Changes to an antibody Fv against ketohydroxyglutarate aldolase

The target was ketohydroxyglutarate aldolase from Pseudonocardiaceae, possibly a single domain of it.

Target sequence (residues cited without a prefix): MDKVVVSVADDSLSQLTAVVAALREAGLEVDDVLEALGMVTGSIAPEALGTLKDVPGVADVERQRVLRLPPS

Starting Fv (heavy chain H: and light chain L:, each numbered sequentially): VH: EVQLVESGGGLVQPGGSLRLSCAASGFTTSIPFTHWVRQAPGKGLEWVASIRDNIGRISYADSVKGRFTISADTSKNTAYLQMNSLRAEDTAVYYCARLEVYFTVEGTVHLVYYWGQGTLVTVSS VL: DIQMTQSPSSLSASVGDRVTITCRASQSVSDKYLAWYQQKPGKAPKLLIYSASILQSGVPSRFSGSRSGTDFTLTISSLQPEDFATYYCQQLQYGMRLTFGQGTKVELK

The predicted pose of the binder on its target:
Amino acid sequence: MDKVVVSVADDSLSQLTAVVAALREAGLEVDDVLEALGMVTGSIAPEALGTLKDVPGVADVERQRVLRLPPS
Amino acid sequence: EVQLVESGGGLVQPGGSLRLSCAASGFTTSIPFTHWVRQAPGKGLEWVASIRDNIGRISYADSVKGRFTISADTSKNTAYLQMNSLRAEDTAVYYCARLEVYFTVEGTVHLVYYWGQGTLVTVSS
Amino acid sequence: DIQMTQSPSSLSASVGDRVTITCRASQSVSDKYLAWYQQKPGKAPKLLIYSASILQSGVPSRFSGSRSGTDFTLTISSLQPEDFATYYCQQLQYGMRLTFGQGTKVELK
């Protein structure tokens, strides 16, 4: 499972709930919805990662960079 | 080490223009959120504008809409604030602040801001 | 829009005192969007607390953050001479808008 961040396109932010549902249908295990930032975080099987980019309303998909907590 | 360095402040007459820059270095996130925040002498912090570069999402405070333009150049890791039609009440120290999104191994999300040292803009006759 | 009402606007205290500063949000705000800052004259704001209660690296453990309902609280358990400063709460709201409390100036009594 890969930890990812999905960025939602500006013109799709009013439909964030629908975008989240479509991401779940594409195999994303949603961890958090960062509504103020227009981002959805979660986990996906590596072989399904490419399908997230095809979900309507998705502007970008990136892997999470895990840090212990913020660099001083 | 992460750093933000603002530049471009100075003395300008009412109605004039200035362009501020915020150069970022040492950041590891690929989805930068940059804010401009100002502080008039003896006053509190006032948000001015925000940009999510790469996606181009922009927001402005009502007090600057139509006069200020925020932009970014991802290849230079730099954000800009173009300030036109400047007024005396725009006199302030202008800070840039950059949001980093951090993830724990448990998947918890933390939002952490880093600030530059500020650049002074003085609008006076 | 969400307003942050910070209180008190100023306070006088002695070294060793327990200091409490409150920001009330006009509506519900997730902890992840709430931060506290310290600012000294001529300096940029310094992050103290993020996610409402987590100390930034290098911040002394006498600082703490907590929440009760829509009230967010910064506490300094035993005030030190270097803690005389102005404190701000900040939240991030929809549309990437930042909102700051009005500030609390902590002065030597």

All structures and binding changes were computed predictions, not measurements.

Round 1 combined H:R52->Y in CDR-H2 with H:E106->S in CDR-H3. H:R52 had hydrogen-bonded to S7, while H:E106 had no stable contact. Predicted affinity improved, and the variant became the current lead. H:Y52 kept the hydrogen bond, and H:S106 made no lasting contact. H:I55 settled against S7 and A59, although H:R57 left D10. Closer packing along the S7 strand may have helped, but neither change was tested alone.

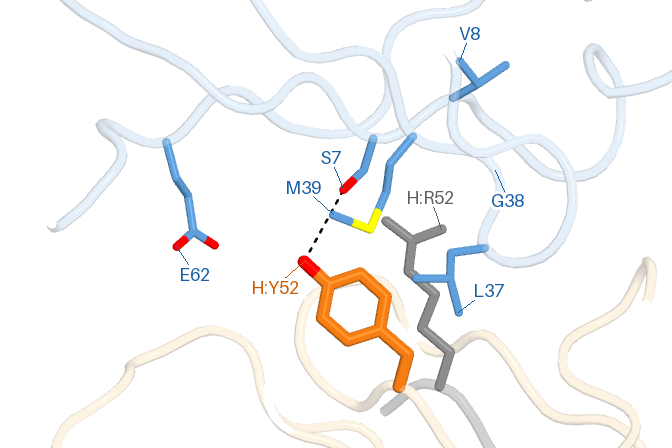
H:R52->Y near S7, V8 and M39, with the old side chain gray, the new one orange and target residues blue. In every panel, a dashed line is a polar contact in that particular model; the text goes by what most predictions agree on, which may be fewer bonds.

Round 2 tested H:F103->Y, at a CDR-H3 ring that had rested on V5 and Q64. Relative to the current lead, the binder was impaired in predicted binding. The tyrosine lay against L67 instead, and L:Y33 gained a hydrogen bond to E35. The original site probably accommodated the added hydroxyl poorly.

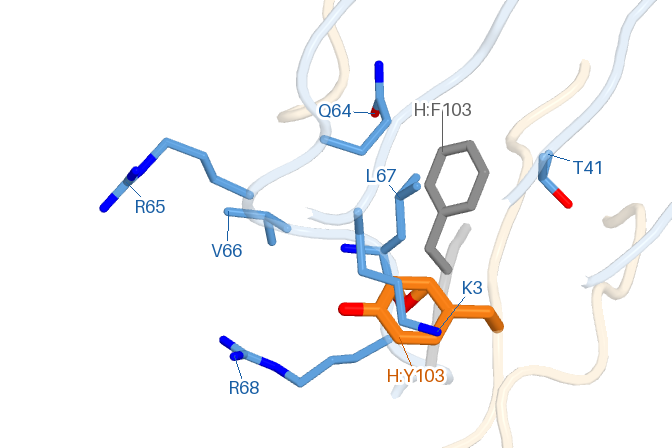
H:F103->Y with T41, Q64, R65 and L67.

Round 3 paired H:N54->K in CDR-H2 with H:V109->P in CDR-H3. H:N54 had hydrogen-bonded to E62, and H:V109 had contacted L34. Modelled recognition of the target improved over the current lead, and both changes were retained. H:K54 formed salt bridges with D60 and E62, while H:P109 stayed on L34. H:F103 gained a backbone hydrogen bond to R65 and H:R57 returned to D10, though H:Y102 and H:H110 left L69. Lysine plausibly complemented the acidic pair and proline may have stiffened the loop, but their contributions were not separated.

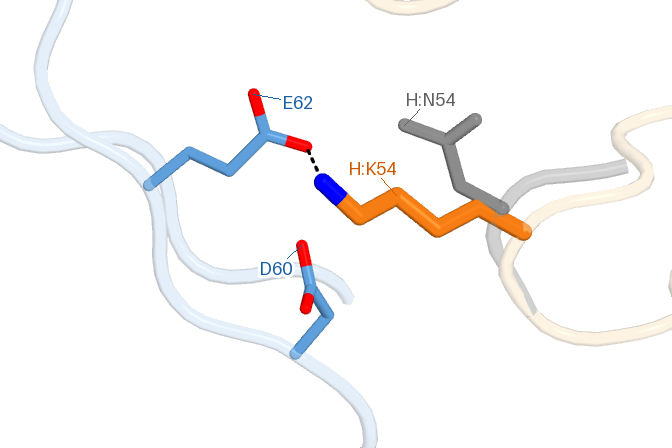
H:N54->K beside D60 and E62.

Round 4 introduced L:S57->N at a CDR-L2 position with no persistent target contact. This form was predicted to grip the target about as tightly as the current lead and was not kept. The asparagine only grazed P70, apparently too peripheral a contact to matter.

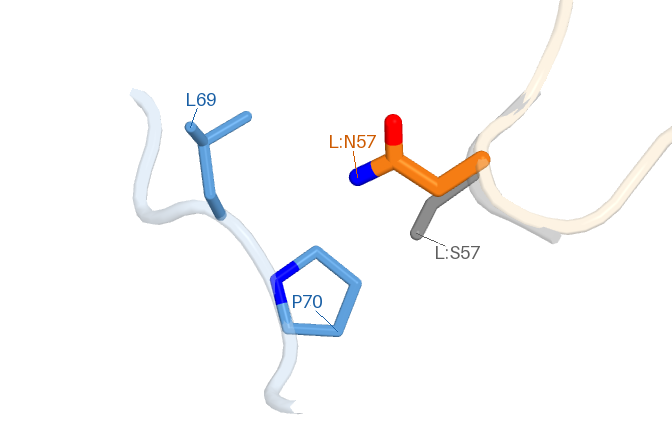
L:S57->N near L69 and P70.

Round 5 combined H:K54->A with L:L92->N. The lysine had bridged D60 and E62, and the CDR-L3 leucine had covered A36 and L37. Grafting these onto the current lead greatly loosened its predicted grip. H:A54 had no stable contact and H:N92's place on the light chain kept only a faint touch on A36. Heavy-chain contacts with V5, S7 and V8 also disappeared. Removing charge pairing and hydrophobic cover together probably explained the large drop.

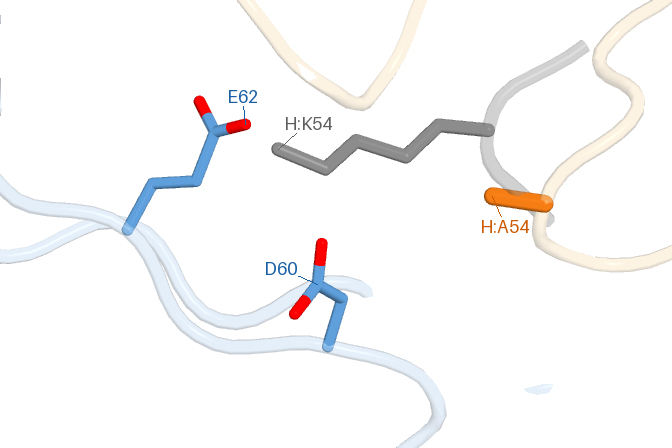
H:K54->A with D60 and E62.

Round 6 tested L:Q93->G in CDR-L3, where glutamine had only brushed A36. The variant was predicted to bind about as strongly as the current lead, which stayed in place. Glycine brushed A36 too, suggesting that the side chain had contributed little. New contacts from H:T28 and H:S30 to R65 brought no evident benefit.

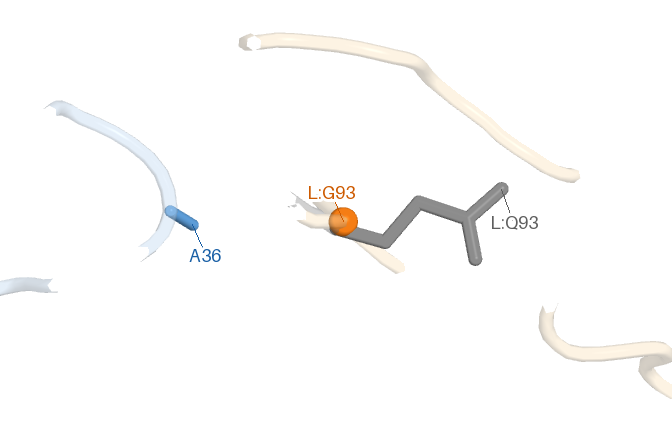
L:Q93->G next to A36.

Round 7 joined H:K54->Q with H:F103->V. Lysine had paired with D60 and E62. Phenylalanine had lain against V5, T41 and Q64, its backbone bonded to R65 and L67. Predicted affinity worsened sharply. H:Q54 offered only a hydrogen bond to D60, and H:V103 reached only Q64, without the backbone bonds. A neutral amide and a small branched side chain were probably poor substitutes for the charge and the ring, though their separate costs were unknown.

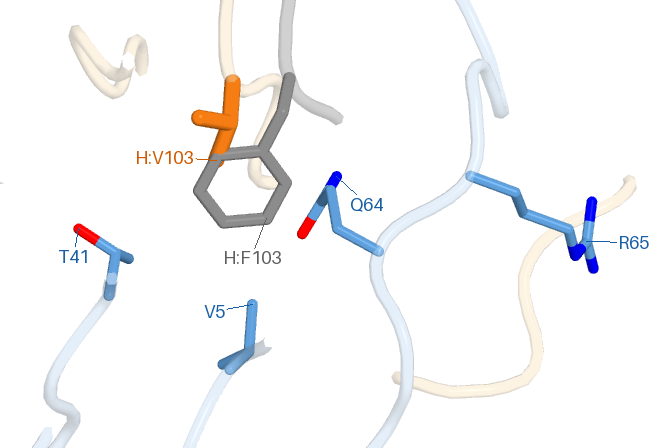
H:F103->V with V5, T41, Q64 and R65.

Round 8 made L:Y94->P in CDR-L3, where tyrosine had lightly touched L13, E35 and A36. The binder was essentially unchanged in predicted binding, and the change was dropped. Proline packed against A36, but L:G95 lost its backbone hydrogen bond to that residue, so the effects may have cancelled.

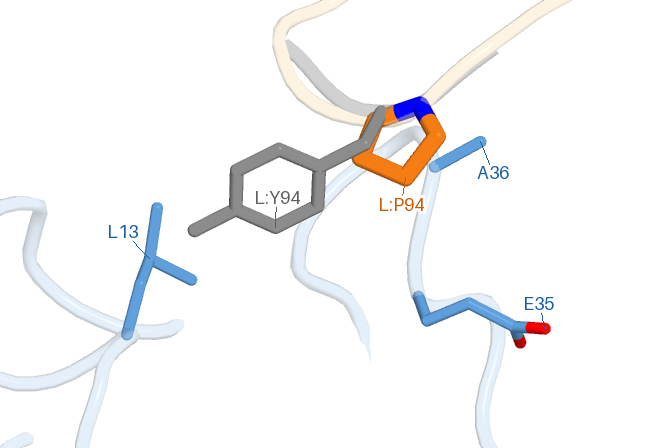
L:Y94->P near L13, E35 and A36.

Round 9 combined H:L99->A and H:G107->D in CDR-H3. The leucine had contacted L37, and the glycine had skirted K3 and Q64. Modelled recognition was poorer than in the current lead. H:A99 no longer reached L37. H:D107 formed a salt bridge with K3 but sat near the like-charged D31, and the H:F103 backbone bond to R65 was lost. Reduced packing, repulsion or a distorted loop could each have outweighed the new bridge.

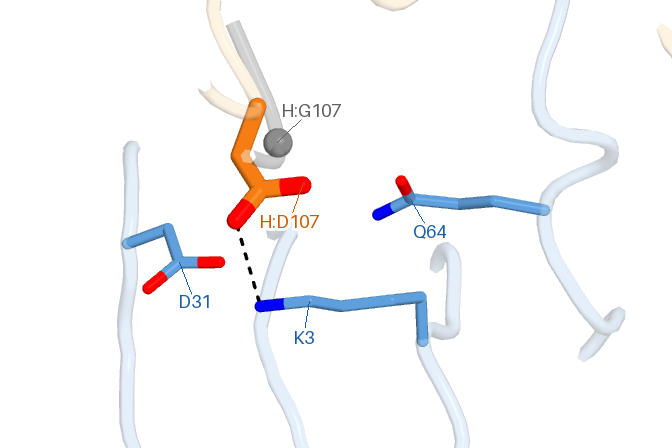
H:G107->D with K3, D31 and Q64.

Round 10 paired H:F33->V in CDR-H1 with H:Y114->H in CDR-H3. H:F33 had covered L37 and M39, whereas H:Y114 had no steady contact. This form was predicted to grip the target less tightly. Neither new residue held a contact, and H:I31 left E62. Valine was probably too short for the hydrophobic patch, although an indirect effect of H:H114 remained possible.

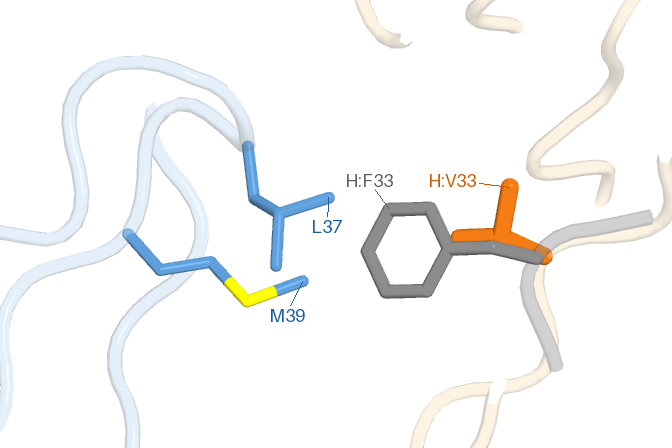
H:F33->V beside L37 and M39.

Round 11 tested H:P109->N with H:L111->Y, at CDR-H3 residues that had rested on L34 and L37, respectively. Adding them to the current lead loosened its predicted grip. The asparagine lost contact, and the tyrosine moved to L34, leaving L37. The H:F103 backbone bond to R65 and the H:H110 contact with L67 also went. Compact nonpolar residues appeared to suit these target leucines better.

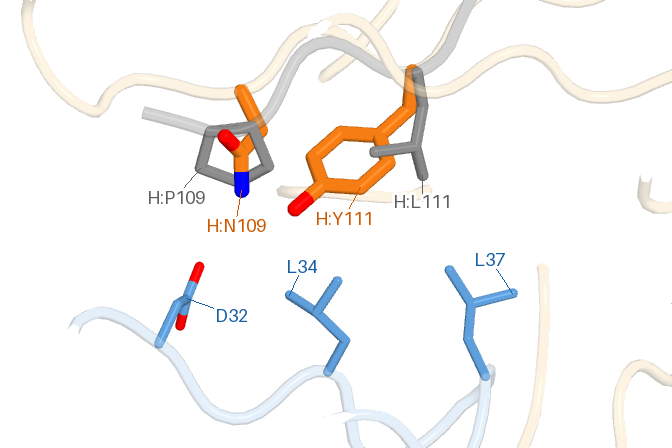
H:L111->Y and H:P109->N with D32, L34 and L37.

Round 12 introduced H:V105->L in CDR-H3, where valine had only glancing contact with K3 and V66. The variant was expected to bind about as strongly as the current lead and was not adopted. The longer leucine packed against V66, but this evidently added little.

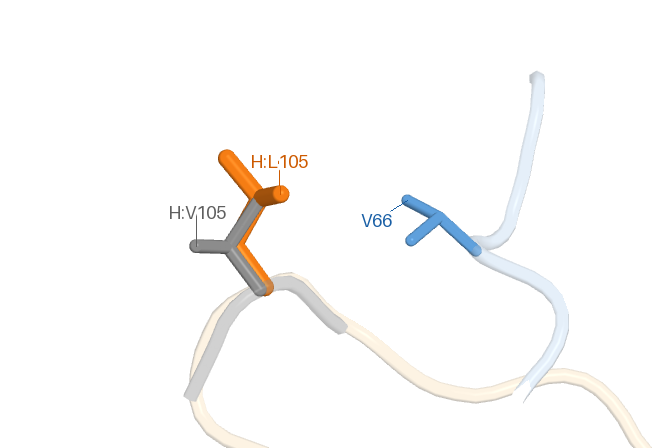
H:V105->L next to V66.

Round 13 made H:H110->L, at a CDR-H3 histidine that had lain against L67. Predicted affinity improved, and this variant became the current lead. The leucine contacted both L67 and L69, while L:I54 gained packing with L69 and L:Y94 with E35. An aliphatic side chain probably matched the target's leucines better than the polar imidazole had.

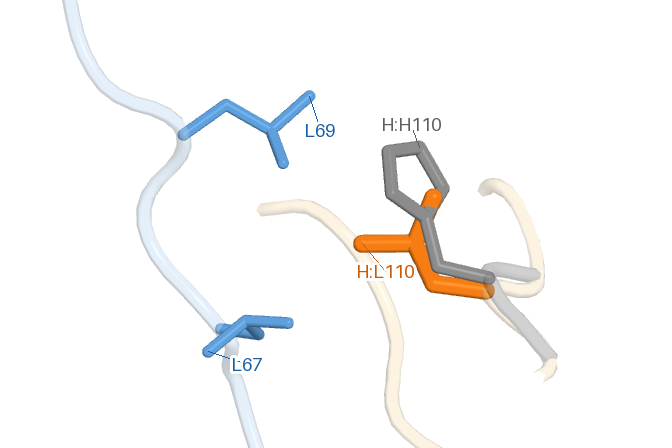
H:H110->L with L67 and L69.

Round 14 combined H:F33->M with H:T104->G. The ring had covered L37 and M39, and the CDR-H3 threonine had grazed V66, L67 and L69. With both changes, the binder was impaired in predicted binding. H:M33 kept the same partners and H:G104 still grazed V66 and L67, but H:L99 left L37, and L:Y33 and L:Y94 lost contacts with E35. The changed residues' own contacts did little to explain the result, though a flexible methionine or glycine may have supported its neighbors less well.

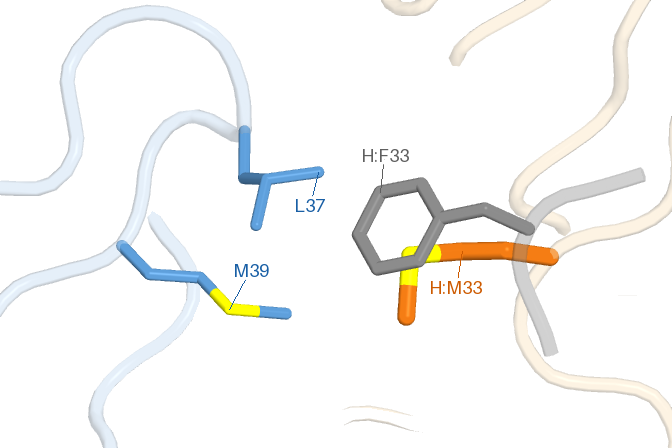
H:F33->M against L37 and M39.

Round 15 paired H:F103->K with H:T104->I. H:F103 had occupied the V5, T41 and Q64 site with backbone bonds to R65 and L67, while H:T104 had lightly touched V66, L67 and L69. Computed recognition was poorer than in the current lead, and the pose shifted. H:K103 moved to L67 and L69, its backbone bonded to R68, and H:I104 contacted V5, L34 and Q64. H:E100 gained a salt bridge with R68, but H:L110 lost L67 and L69. The hydrophobic site seemed to take isoleucine in preference to lysine, pulling the loop out of register.

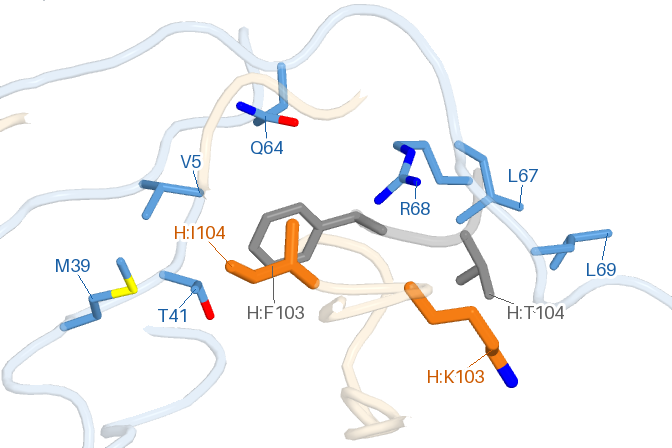
H:F103->K and H:T104->I with V5, Q64, L67, R68 and L69.

Round 16 tested H:L99->F with H:S106->G in CDR-H3. The leucine had contacted L37, and the serine had just reached K3. This form was predicted to grip the target far less tightly. Both replacements kept those contacts, so the contact pattern did not explain the large loss. Crowding by the ring or added loop flexibility was possible.

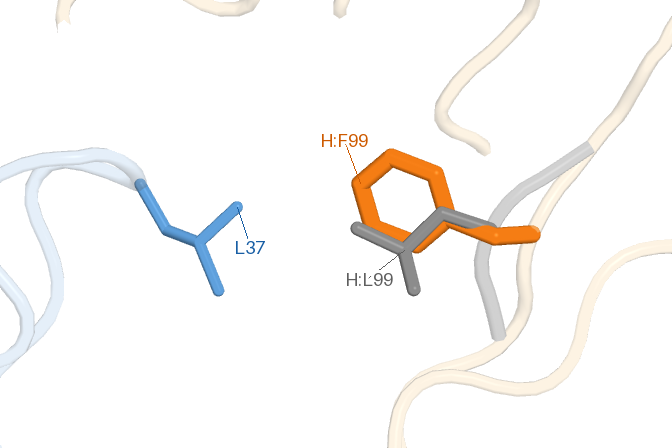
H:L99->F beside L37.

Round 17 introduced L:G95->N in CDR-L3, where glycine had been in marginal contact with A36. Grafting it onto the current lead left the predicted grip about the same, and it was not retained. L:N95 made a backbone hydrogen bond with A36 while L:Y94 left E35, perhaps an even trade.

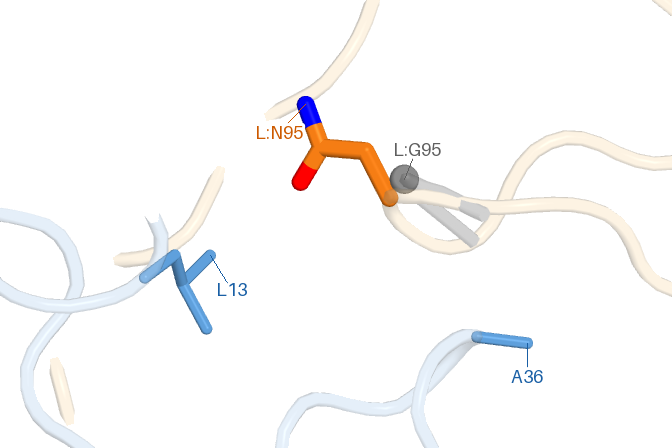
L:G95->N near L13 and A36.

Round 18 made H:G107->V, at the CDR-H3 glycine that had skirted K3 and Q64. The variant was predicted to bind less strongly. Valine packed against D31, but H:Y102 and H:L110 left L67, and H:F103 lost its backbone bond to R65. That bond had also vanished in the aspartate variant, suggesting that the loop relied on a conformation accessible to glycine.

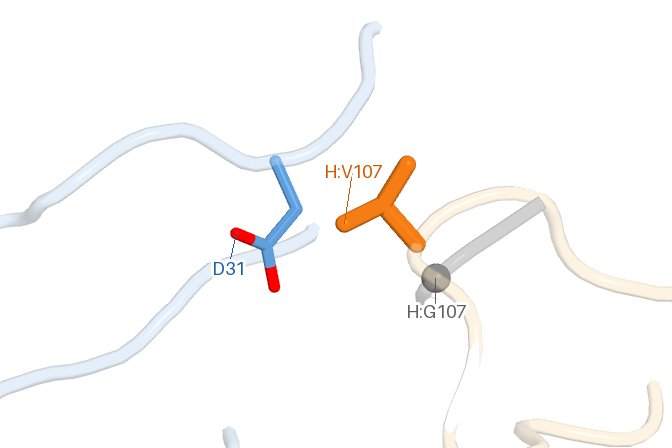
H:G107->V near D31, with the old binder laid onto the new pose.

The best design was that of round 13, carrying H:R52->Y, H:N54->K, H:E106->S, H:V109->P and H:H110->L. Its predicted binding was far better than that of the starting Fv, and its interface was modelled with confidence.

Final sequence: VH: EVQLVESGGGLVQPGGSLRLSCAASGFTTSIPFTHWVRQAPGKGLEWVASIYDKIGRISYADSVKGRFTISADTSKNTAYLQMNSLRAEDTAVYYCARLEVYFTVSGTPLLVYYWGQGTLVTVSS VL: DIQMTQSPSSLSASVGDRVTITCRASQSVSDKYLAWYQQKPGKAPKLLIYSASILQSGVPSRFSGSRSGTDFTLTISSLQPEDFATYYCQQLQYGMRLTFGQGTKVELK

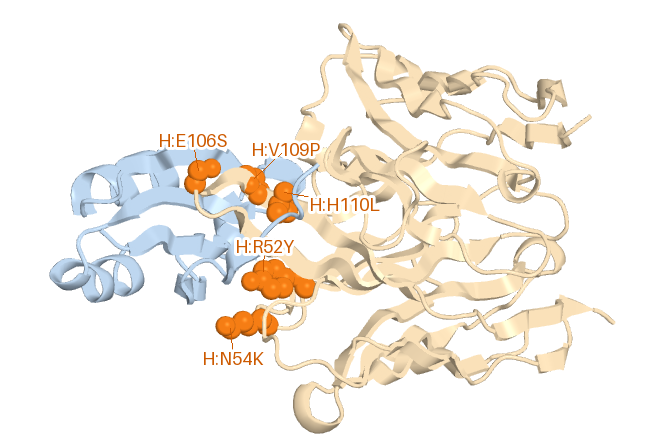
The final complex, with the target pale blue, the binder pale orange and side chains that differ from the start as orange spheres.

Overall, the predictions favored well-fitted hydrophobic packing alongside complementary charge. H:F103 suited the V5, T41 and Q64 site, with its backbone paired to R65 and L67, and leucine at H:110 suited L67 and L69. The patch of L34, A36, L37 and M39 was best served by a ring at H:33, leucines at H:99, H:111 and L:92, and proline at H:109. The polar side favored lysine at H:54 facing D60 and E62, and tyrosine at H:52 bonded to S7. Several of these preferences rested only on paired changes. The substitutions tried at L:57, L:93, L:94, L:95 and H:105 made little difference. The predictions argued against replacing H:F103, even with tyrosine, neutralizing H:K54, adding a side chain at H:G107, and shrinking, enlarging or adding polarity to the residues around L37.